# Designing a minibinder against bis(5'-nucleosyl)-tetraphosphatase

The target is bis(5'-nucleosyl)-tetraphosphatase [asymmetrical] from Ecdysozoa.

Target sequence: MVVKAAGLVIYRKLAGKIEFLLLQASYPPHHWTPPKGHVDPGEDEWQAAIRETKEEANITKEQLTIHEDCHETLFYEAKGKPKSVKYWLAKLNNPDDVQLSHEHQNWKWCELEDAIKIADYAEMGSLLRKFSAFLAGF

Starting binder sequence: NSEENEEKREELAKIYKRGSEIFDRYMESGLNDDEALKEKFRFMKDFFREVGLKEKADEVQAELDKPPSEMRKTAAKFPDDFWKTLLELAEALN

Predicted starting complex, target first:
Amino acid sequence: MVVKAAGLVIYRKLAGKIEFLLLQASYPPHHWTPPKGHVDPGEDEWQAAIRETKEEANITKEQLTIHEDCHETLFYEAKGKPKSVKYWLAKLNNPDDVQLSHEHQNWKWCELEDAIKIADYAEMGSLLRKFSAFLAGF
Amino acid sequence: NSEENEEKREELAKIYKRGSEIFDRYMESGLNDDEALKEKFRFMKDFFREVGLKEKADEVQAELDKPPSEMRKTAAKFPDDFWKTLLELAEALN
Repeated sequence: MVVKAAGLVIYRKLAGKIEFLLLQASYPPHHWTPPKGHVDPGEDEWQAAIRETKEEANITKEQLTIHEDCHETLFYEAKGKPKSVKYWLAKLNNPDDVQLSHEHQNWKWCELEDAIKIADYAEMGSLLRKFSAFLAGF
Repeated sequence: NSEENEEKREELAKIYKRGSEIFDRYMESGLNDDEALKEKFRFMKDFFREVGLKEKADEVQAELDKPPSEMRKTAAKFPDDFWKTLLELAEALN
């Protein structure tokens, strides 16, 4: 059984530049990811992505334009168990300050190549390029 | 000219959508559908060849000639190249 998580790859457009939001986990090894978390009983991936984004970054659905047709699921294994995270691409319409929960210790708005380096995870890098292609062609 | 660029953008958008559908089919199978895996590799090979990346297309073909169990070991490699190439083509039209 795959343990399911969901999240939003949030971008902003500032001075003509697209920047993606990454959050740094408070616990070692302090990985950088978009807001994400486990799907709770009784909710689907869409609901979990929105809930986790509010919990982890204090960004609400009303502040976002979520691109429903732009999504990707990453598969990985953690502690011997298969896991998945489904991400949708979302625009933050009016940039506001990120407010973190205790589970994260920092945040950064990153242009594509910096986001790929900081995430330091090949499948996330491919995801970010796919989402950037969506934004460049659509 | 801008009319030719708009036609190319539309073609790239179709490739993006079709690629997403094909890649999602393999992913939704739990990474365990041999025909979906082969379709994914064929699509990427055809794309690379069409855009003039013959060496990359040959690399994909070489993997496609292997058993699915071996193809799975490299299944994540070529999608990165695919999306990167598609992004570069889209940006060249702006």

All structures and binding effects described here are computed predictions, not laboratory measurements.

## The loop and the helical face

What does L31K do in the binder loop, where leucine rests against target F75? Predicted binding is improved, and this candidate becomes the current lead. Lysine keeps the packing, hydrogen-bonds to the backbone of target F75 and forms a salt bridge with target E123. Its long stem and charged tip probably suit a site with both a ring and an acid.

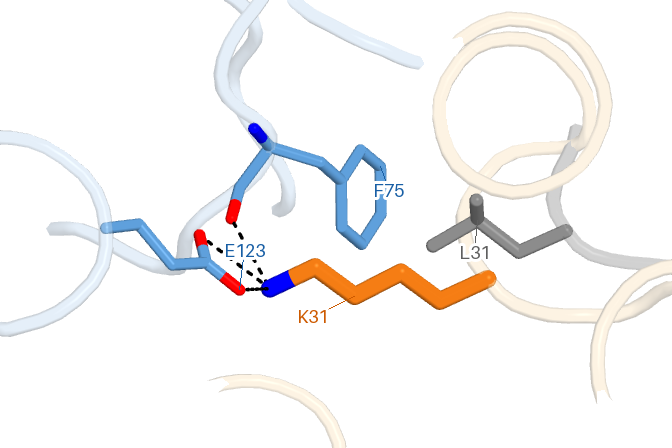
L31K beside target F75 and E123, with the old side chain gray, the new one orange and target residues blue. Only one of the repeated predictions is pictured each time, with dashes for its possible hydrogen bonds; the description keeps to bonds found in a majority of the models.

What about D24W+K31M+K84Q? Binder D24 pairs with target K130 near target E72, binder K31 holds target F75 and E123, and binder K84 lies against the like-charged target R129. The candidate underperforms badly in silico, with no reliable bound arrangement. Losing salt bridges may be responsible, but the mutations cannot be judged separately.

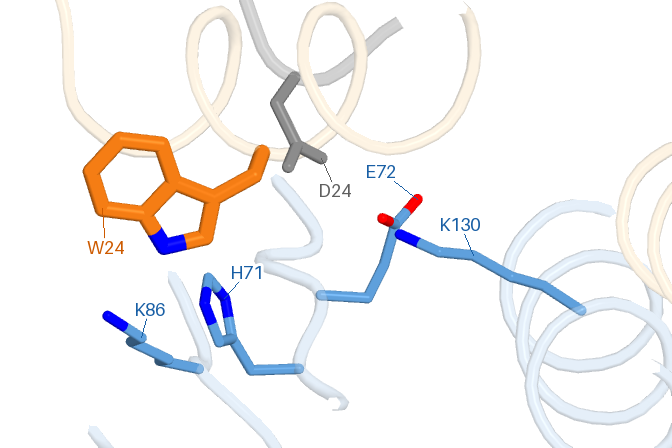
D24W overlaid on the earlier pose, with target H71, E72, K86 and K130.

How does A90V fare, enlarging a helix 4 alanine that touches target F138? It is predicted to boost binding greatly and is carried forward. Valine reaches target A136 as well as F138, and binder N94 gains a hydrogen bond to the backbone of target A136. The branched side chain likely fills space that alanine leaves empty.

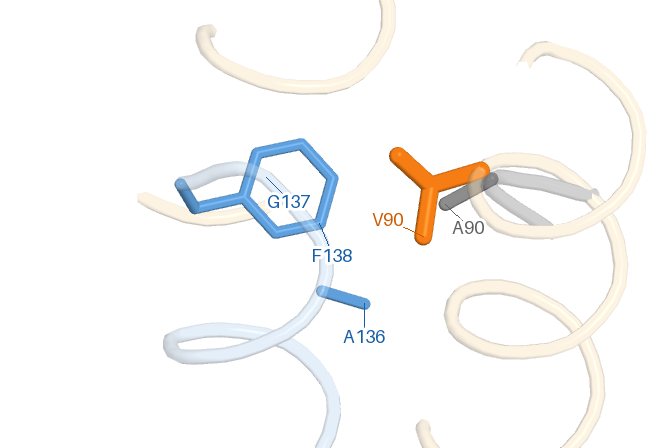
A90V with target A136, G137 and F138.

What follows from W83E, at a helix 4 tryptophan lying across target S126, R129 and K130? Predicted binding is sharply reduced, and the binder cannot be placed with confidence. Despite the positive charges nearby, an acid apparently cannot replace a broad ring resting on those side chains.

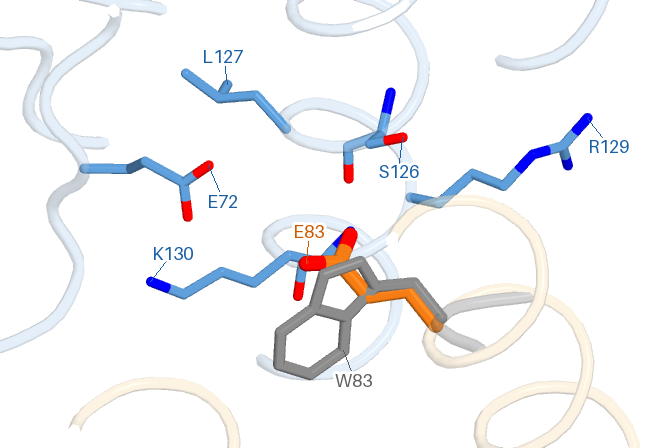
W83E overlaid on the earlier pose, with target E72, S126, L127, R129 and K130.

How does helix 1 take A13F+Y16F+M27Q? Binder A13 touches target F138, binder Y16 meets target K130, A133, F134 and F138, and binder M27 lies on target L74 and F75. The candidate outperforms the current lead in silico and replaces it.

Both phenylalanines contact target F138, as binder R9 now does, and binder F16 retains target K130 and F134. Binder Q27 hydrogen-bonds to target E123 and the backbone of target F75. Aromatic packing and polar pairing may both help, though no single mutation can be credited.

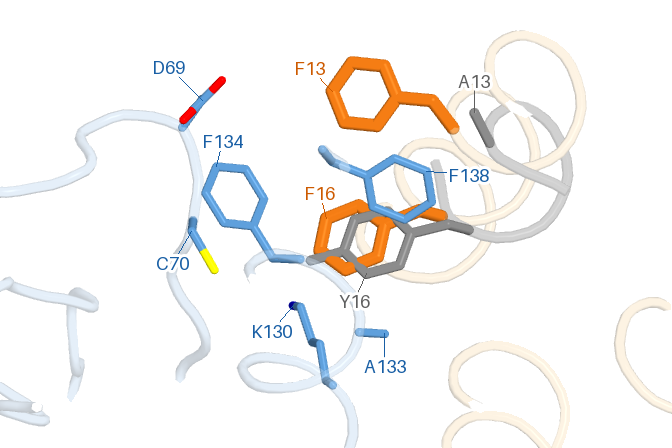
Y16F and A13F with target D69, C70, K130, A133, F134 and F138.

## Outside the contact surface

Does K40G matter, given that this helix 2 lysine has no steady contact with the target? It is predicted to diminish binding severely, leaving no dependable pose. Contacts do not explain this, although glycine may destabilize the helix.

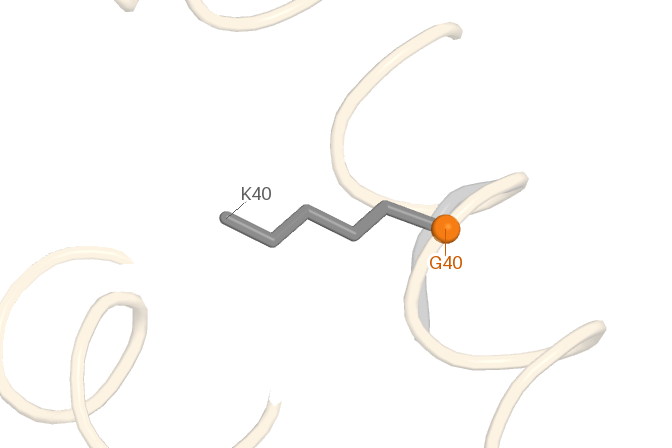
K40G overlaid on the earlier pose, with no target residue close enough to draw.

And E88D, at a helix 4 glutamate that also lacks a lasting target contact? Predicted binding is essentially unchanged, so the current lead stays. Aspartate keeps the charge and likewise finds no partner on the target.

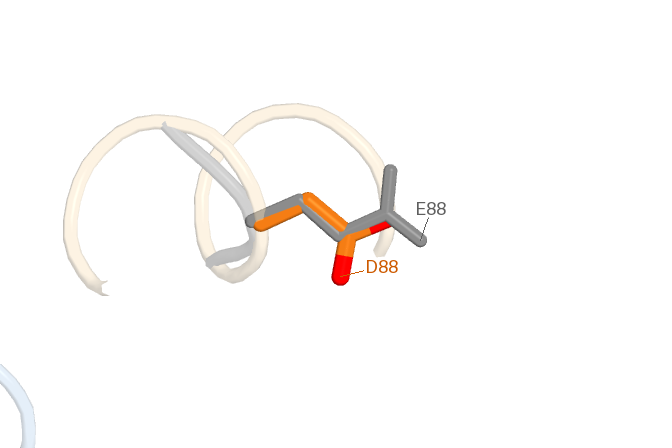
E88D, with no target residue within drawing range.

What comes of P68F, at a helix 4 proline that does not engage the target? The candidate performs about level with the current lead in silico and is not kept. Binder Q27 picks up target T73, but the new ring makes no steady target contact, which may explain the indifference.

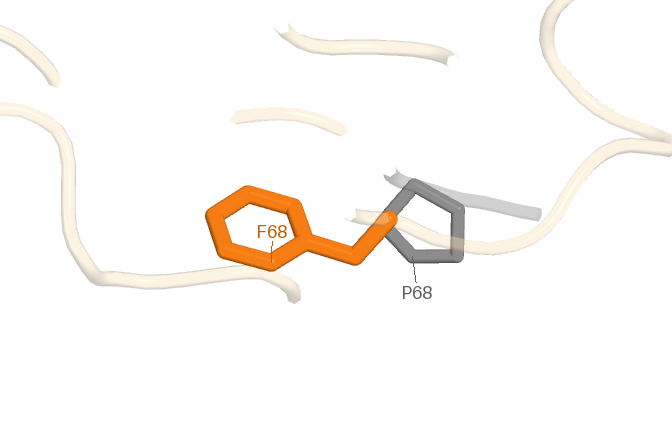
P68F, with no target residue near enough to show.

## Helix 1 and the target's aromatic patch

What happens with F16L+D24E+G30N? Binder F16 sits against target K130, F134 and F138, while binder D24 only grazes target H71, E72 and T73, and binder G30 brushes target F75. Predicted binding is greatly reduced, and no convincing complex forms. Loss of the ring is a plausible cause, but either of the other mutations could contribute.

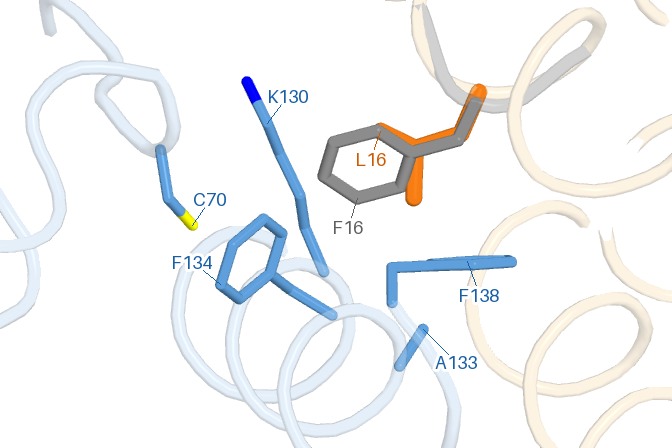
F16L overlaid on the earlier pose, with target C70, K130, A133, F134 and F138.

What is the effect of R9L, where arginine leans on target F138? The candidate underperforms by a wide margin in silico and has no trustworthy pose. A hydrophobic side chain alone seems insufficient, perhaps because arginine offers longer reach and a flat, charged end suited to aromatic rings.

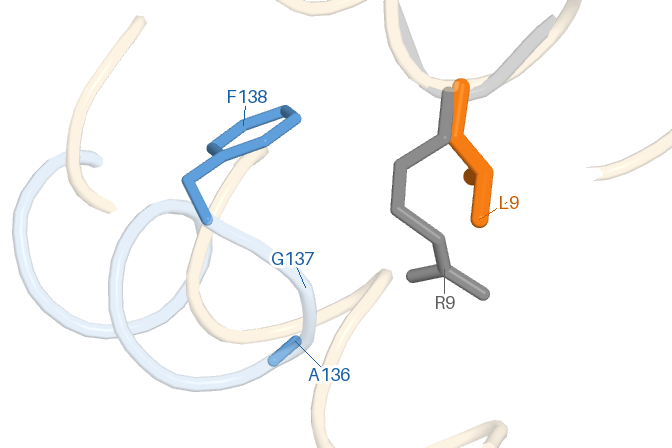
R9L overlaid on the earlier pose, with target A136, G137 and F138.

And R9T, which puts a small polar residue at that same contact with target F138? It is predicted to diminish binding steeply, again leaving the placement uncertain. Threonine and leucine both lack arginine's length and charge, so either property could matter.

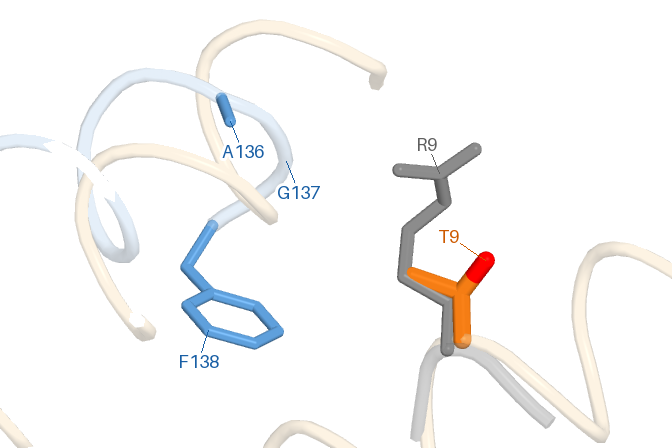
R9T overlaid on the earlier pose, with target A136, G137 and F138.

How does F16N fare, placing an amide where the ring meets target K130, F134 and F138? Predicted binding is drastically reduced, with no well-defined complex. This mutation isolates position 16 and suggests that the patch needs a large, mostly nonpolar partner.

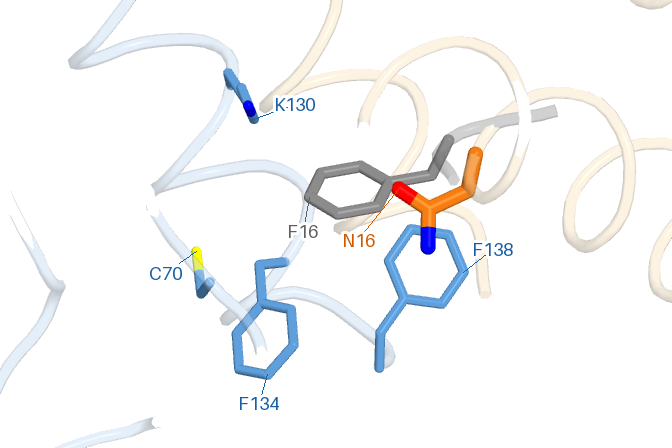
F16N overlaid on the earlier pose, with target C70, K130, F134 and F138.

## The middle of the interface and the scaffold behind it

What does W83Y do, swapping one aromatic for another against target S126, R129 and K130? The candidate underperforms heavily in silico. Tyrosine still touches target R129 and K130 but loses S126. Binder R9 also leaves target F138, while binder S20 and Q27 lose their hydrogen bonds to target K130 and F75, respectively. Tryptophan's larger ring probably helps seat the whole binder.

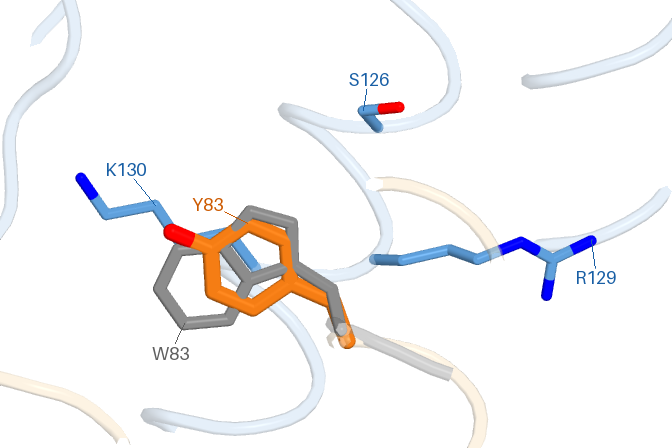
W83Y with target S126, R129 and K130.

What about E11K+F43L+K45R, at positions in helices 1 and 2 with no sustained target contact? Together they are predicted to diminish binding greatly, and no reliable pose emerges. The contacts offer no explanation. The binder's own fold may be disturbed, but the responsible mutation is unknown.

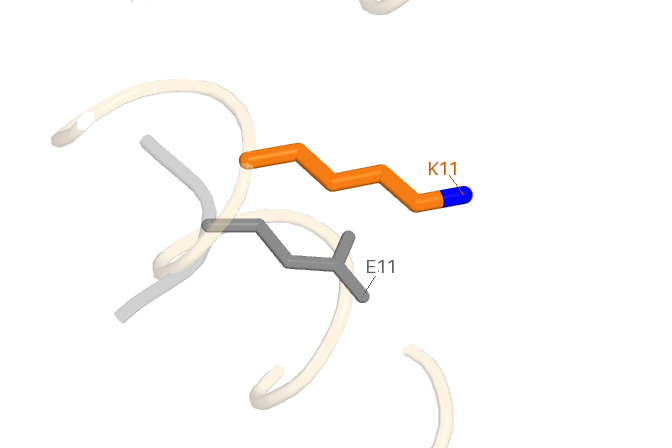
E11K overlaid on the earlier pose, with no target residue close enough to draw.

How does W83D do, with a short acid replacing the ring on target S126, R129 and K130? Predicted binding is strongly reduced. Aspartate touches target K130 but sits near the like-charged target E72, and binder D80 loses its bonds to target S126 and R129. New contacts along helix 1 apparently cannot compensate. As with glutamate and tyrosine, lost ring surface is the likely problem.

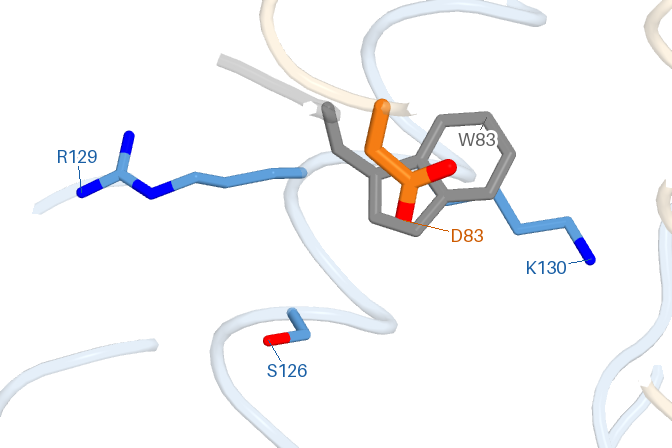
W83D with target S126, R129 and K130.

## The loop and the length of helix 4

What does K31E do, reversing the charge of the lysine that holds target F75 and E123? The candidate underperforms the current lead in silico. Glutamate makes no steady target contact, and binder Q27 loses its hydrogen bonds to both residues. Repulsion from target E123 is the likely reason.

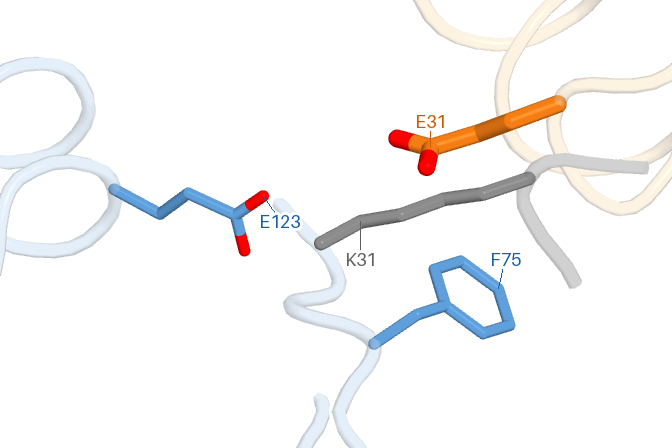
K31E with target F75 and E123.

What if V90A restores the original alanine, where valine now touches target A136, G137 and F138? Predicted binding is much reduced, and the binder has no assured position. This mirrors the earlier gain from valine and supports the idea that its extra bulk fills a gap.

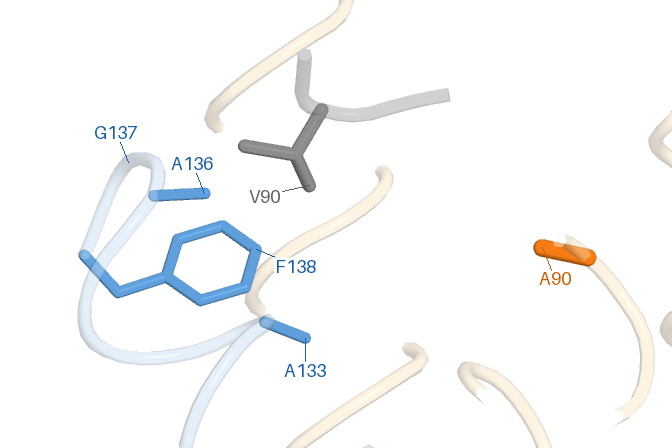
V90A overlaid on the earlier pose, with target A133, A136, G137 and F138.

How does D80P fare, at an aspartate that pairs with target R129 and hydrogen-bonds through its backbone to target S126? It is predicted to diminish binding sharply, with no credible docking. Proline has neither the charge nor a backbone amide hydrogen and can bend a helix, any of which may contribute.

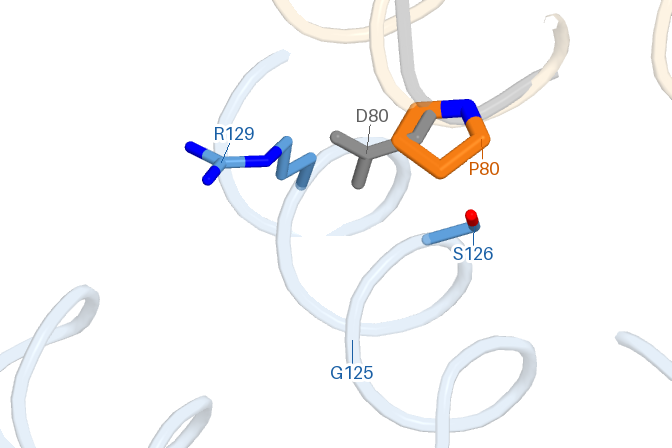
D80P overlaid on the earlier pose, with target G125, S126 and R129.

What results from L87V, shortening a leucine that rests on target S132 and A133? The candidate underperforms severely in silico. Valine keeps target A133 but no longer reaches S132. Its shorter reach and weaker preference for helices probably both count against it.

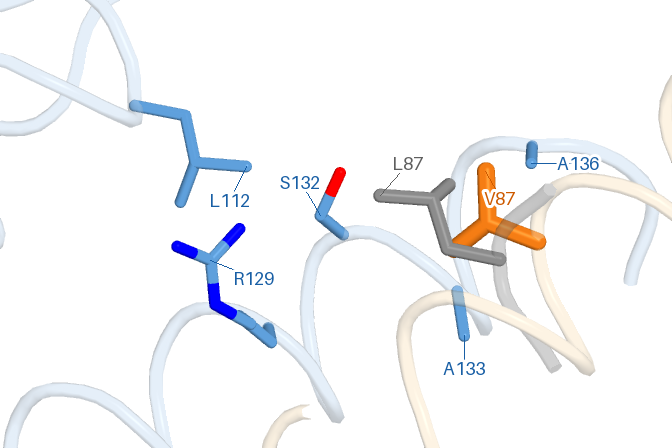
L87V with target L112, R129, S132, A133 and A136.

## The whole interface

The best design carries A13F+Y16F+M27Q+L31K+A90V. It far outperforms the starting binder in silico, and its interface is predicted with confidence.

Final binder sequence: NSEENEEKREELFKIFKRGSEIFDRYQESGKNDDEALKEKFRFMKDFFREVGLKEKADEVQAELDKPPSEMRKTAAKFPDDFWKTLLELVEALN

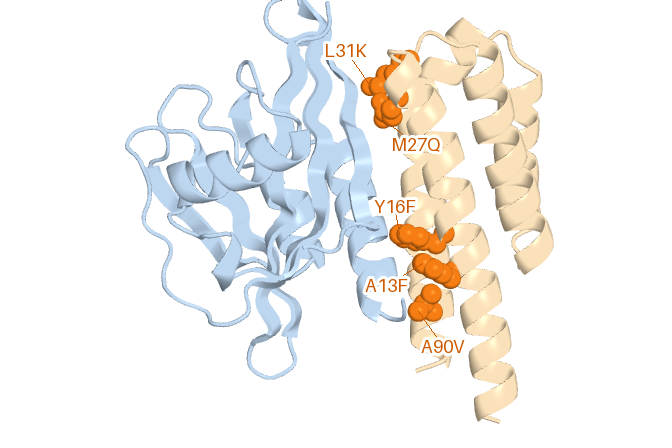
The final complex, with the target pale blue, the binder pale orange and the side chains that differ from the start as orange spheres.

The predictions favor a binder that surrounds target F138 with R9, L12, F13, F16 and V90. Within that cluster, they prefer arginine at position 9, an aromatic ring at 16 and valine over alanine at 90. Along the target helix from S126 to A133, they favor a binder with tryptophan at 83, leucine at 87 and aspartate at 80, while binder S20 hydrogen-bonds to target K130. Beside target F75 and E123, the preferred binder has a positive lysine at 31, accompanied by a hydrogen-bonding glutamine at 27.

The predictions argue against shrinking the binder's packing residues at 9, 16, 83, 87 and 90, even when the swap looks conservative. They also disfavor acids at 31 or 83, proline at 80 and glycine at 40, although that last position makes no steady contact with the target.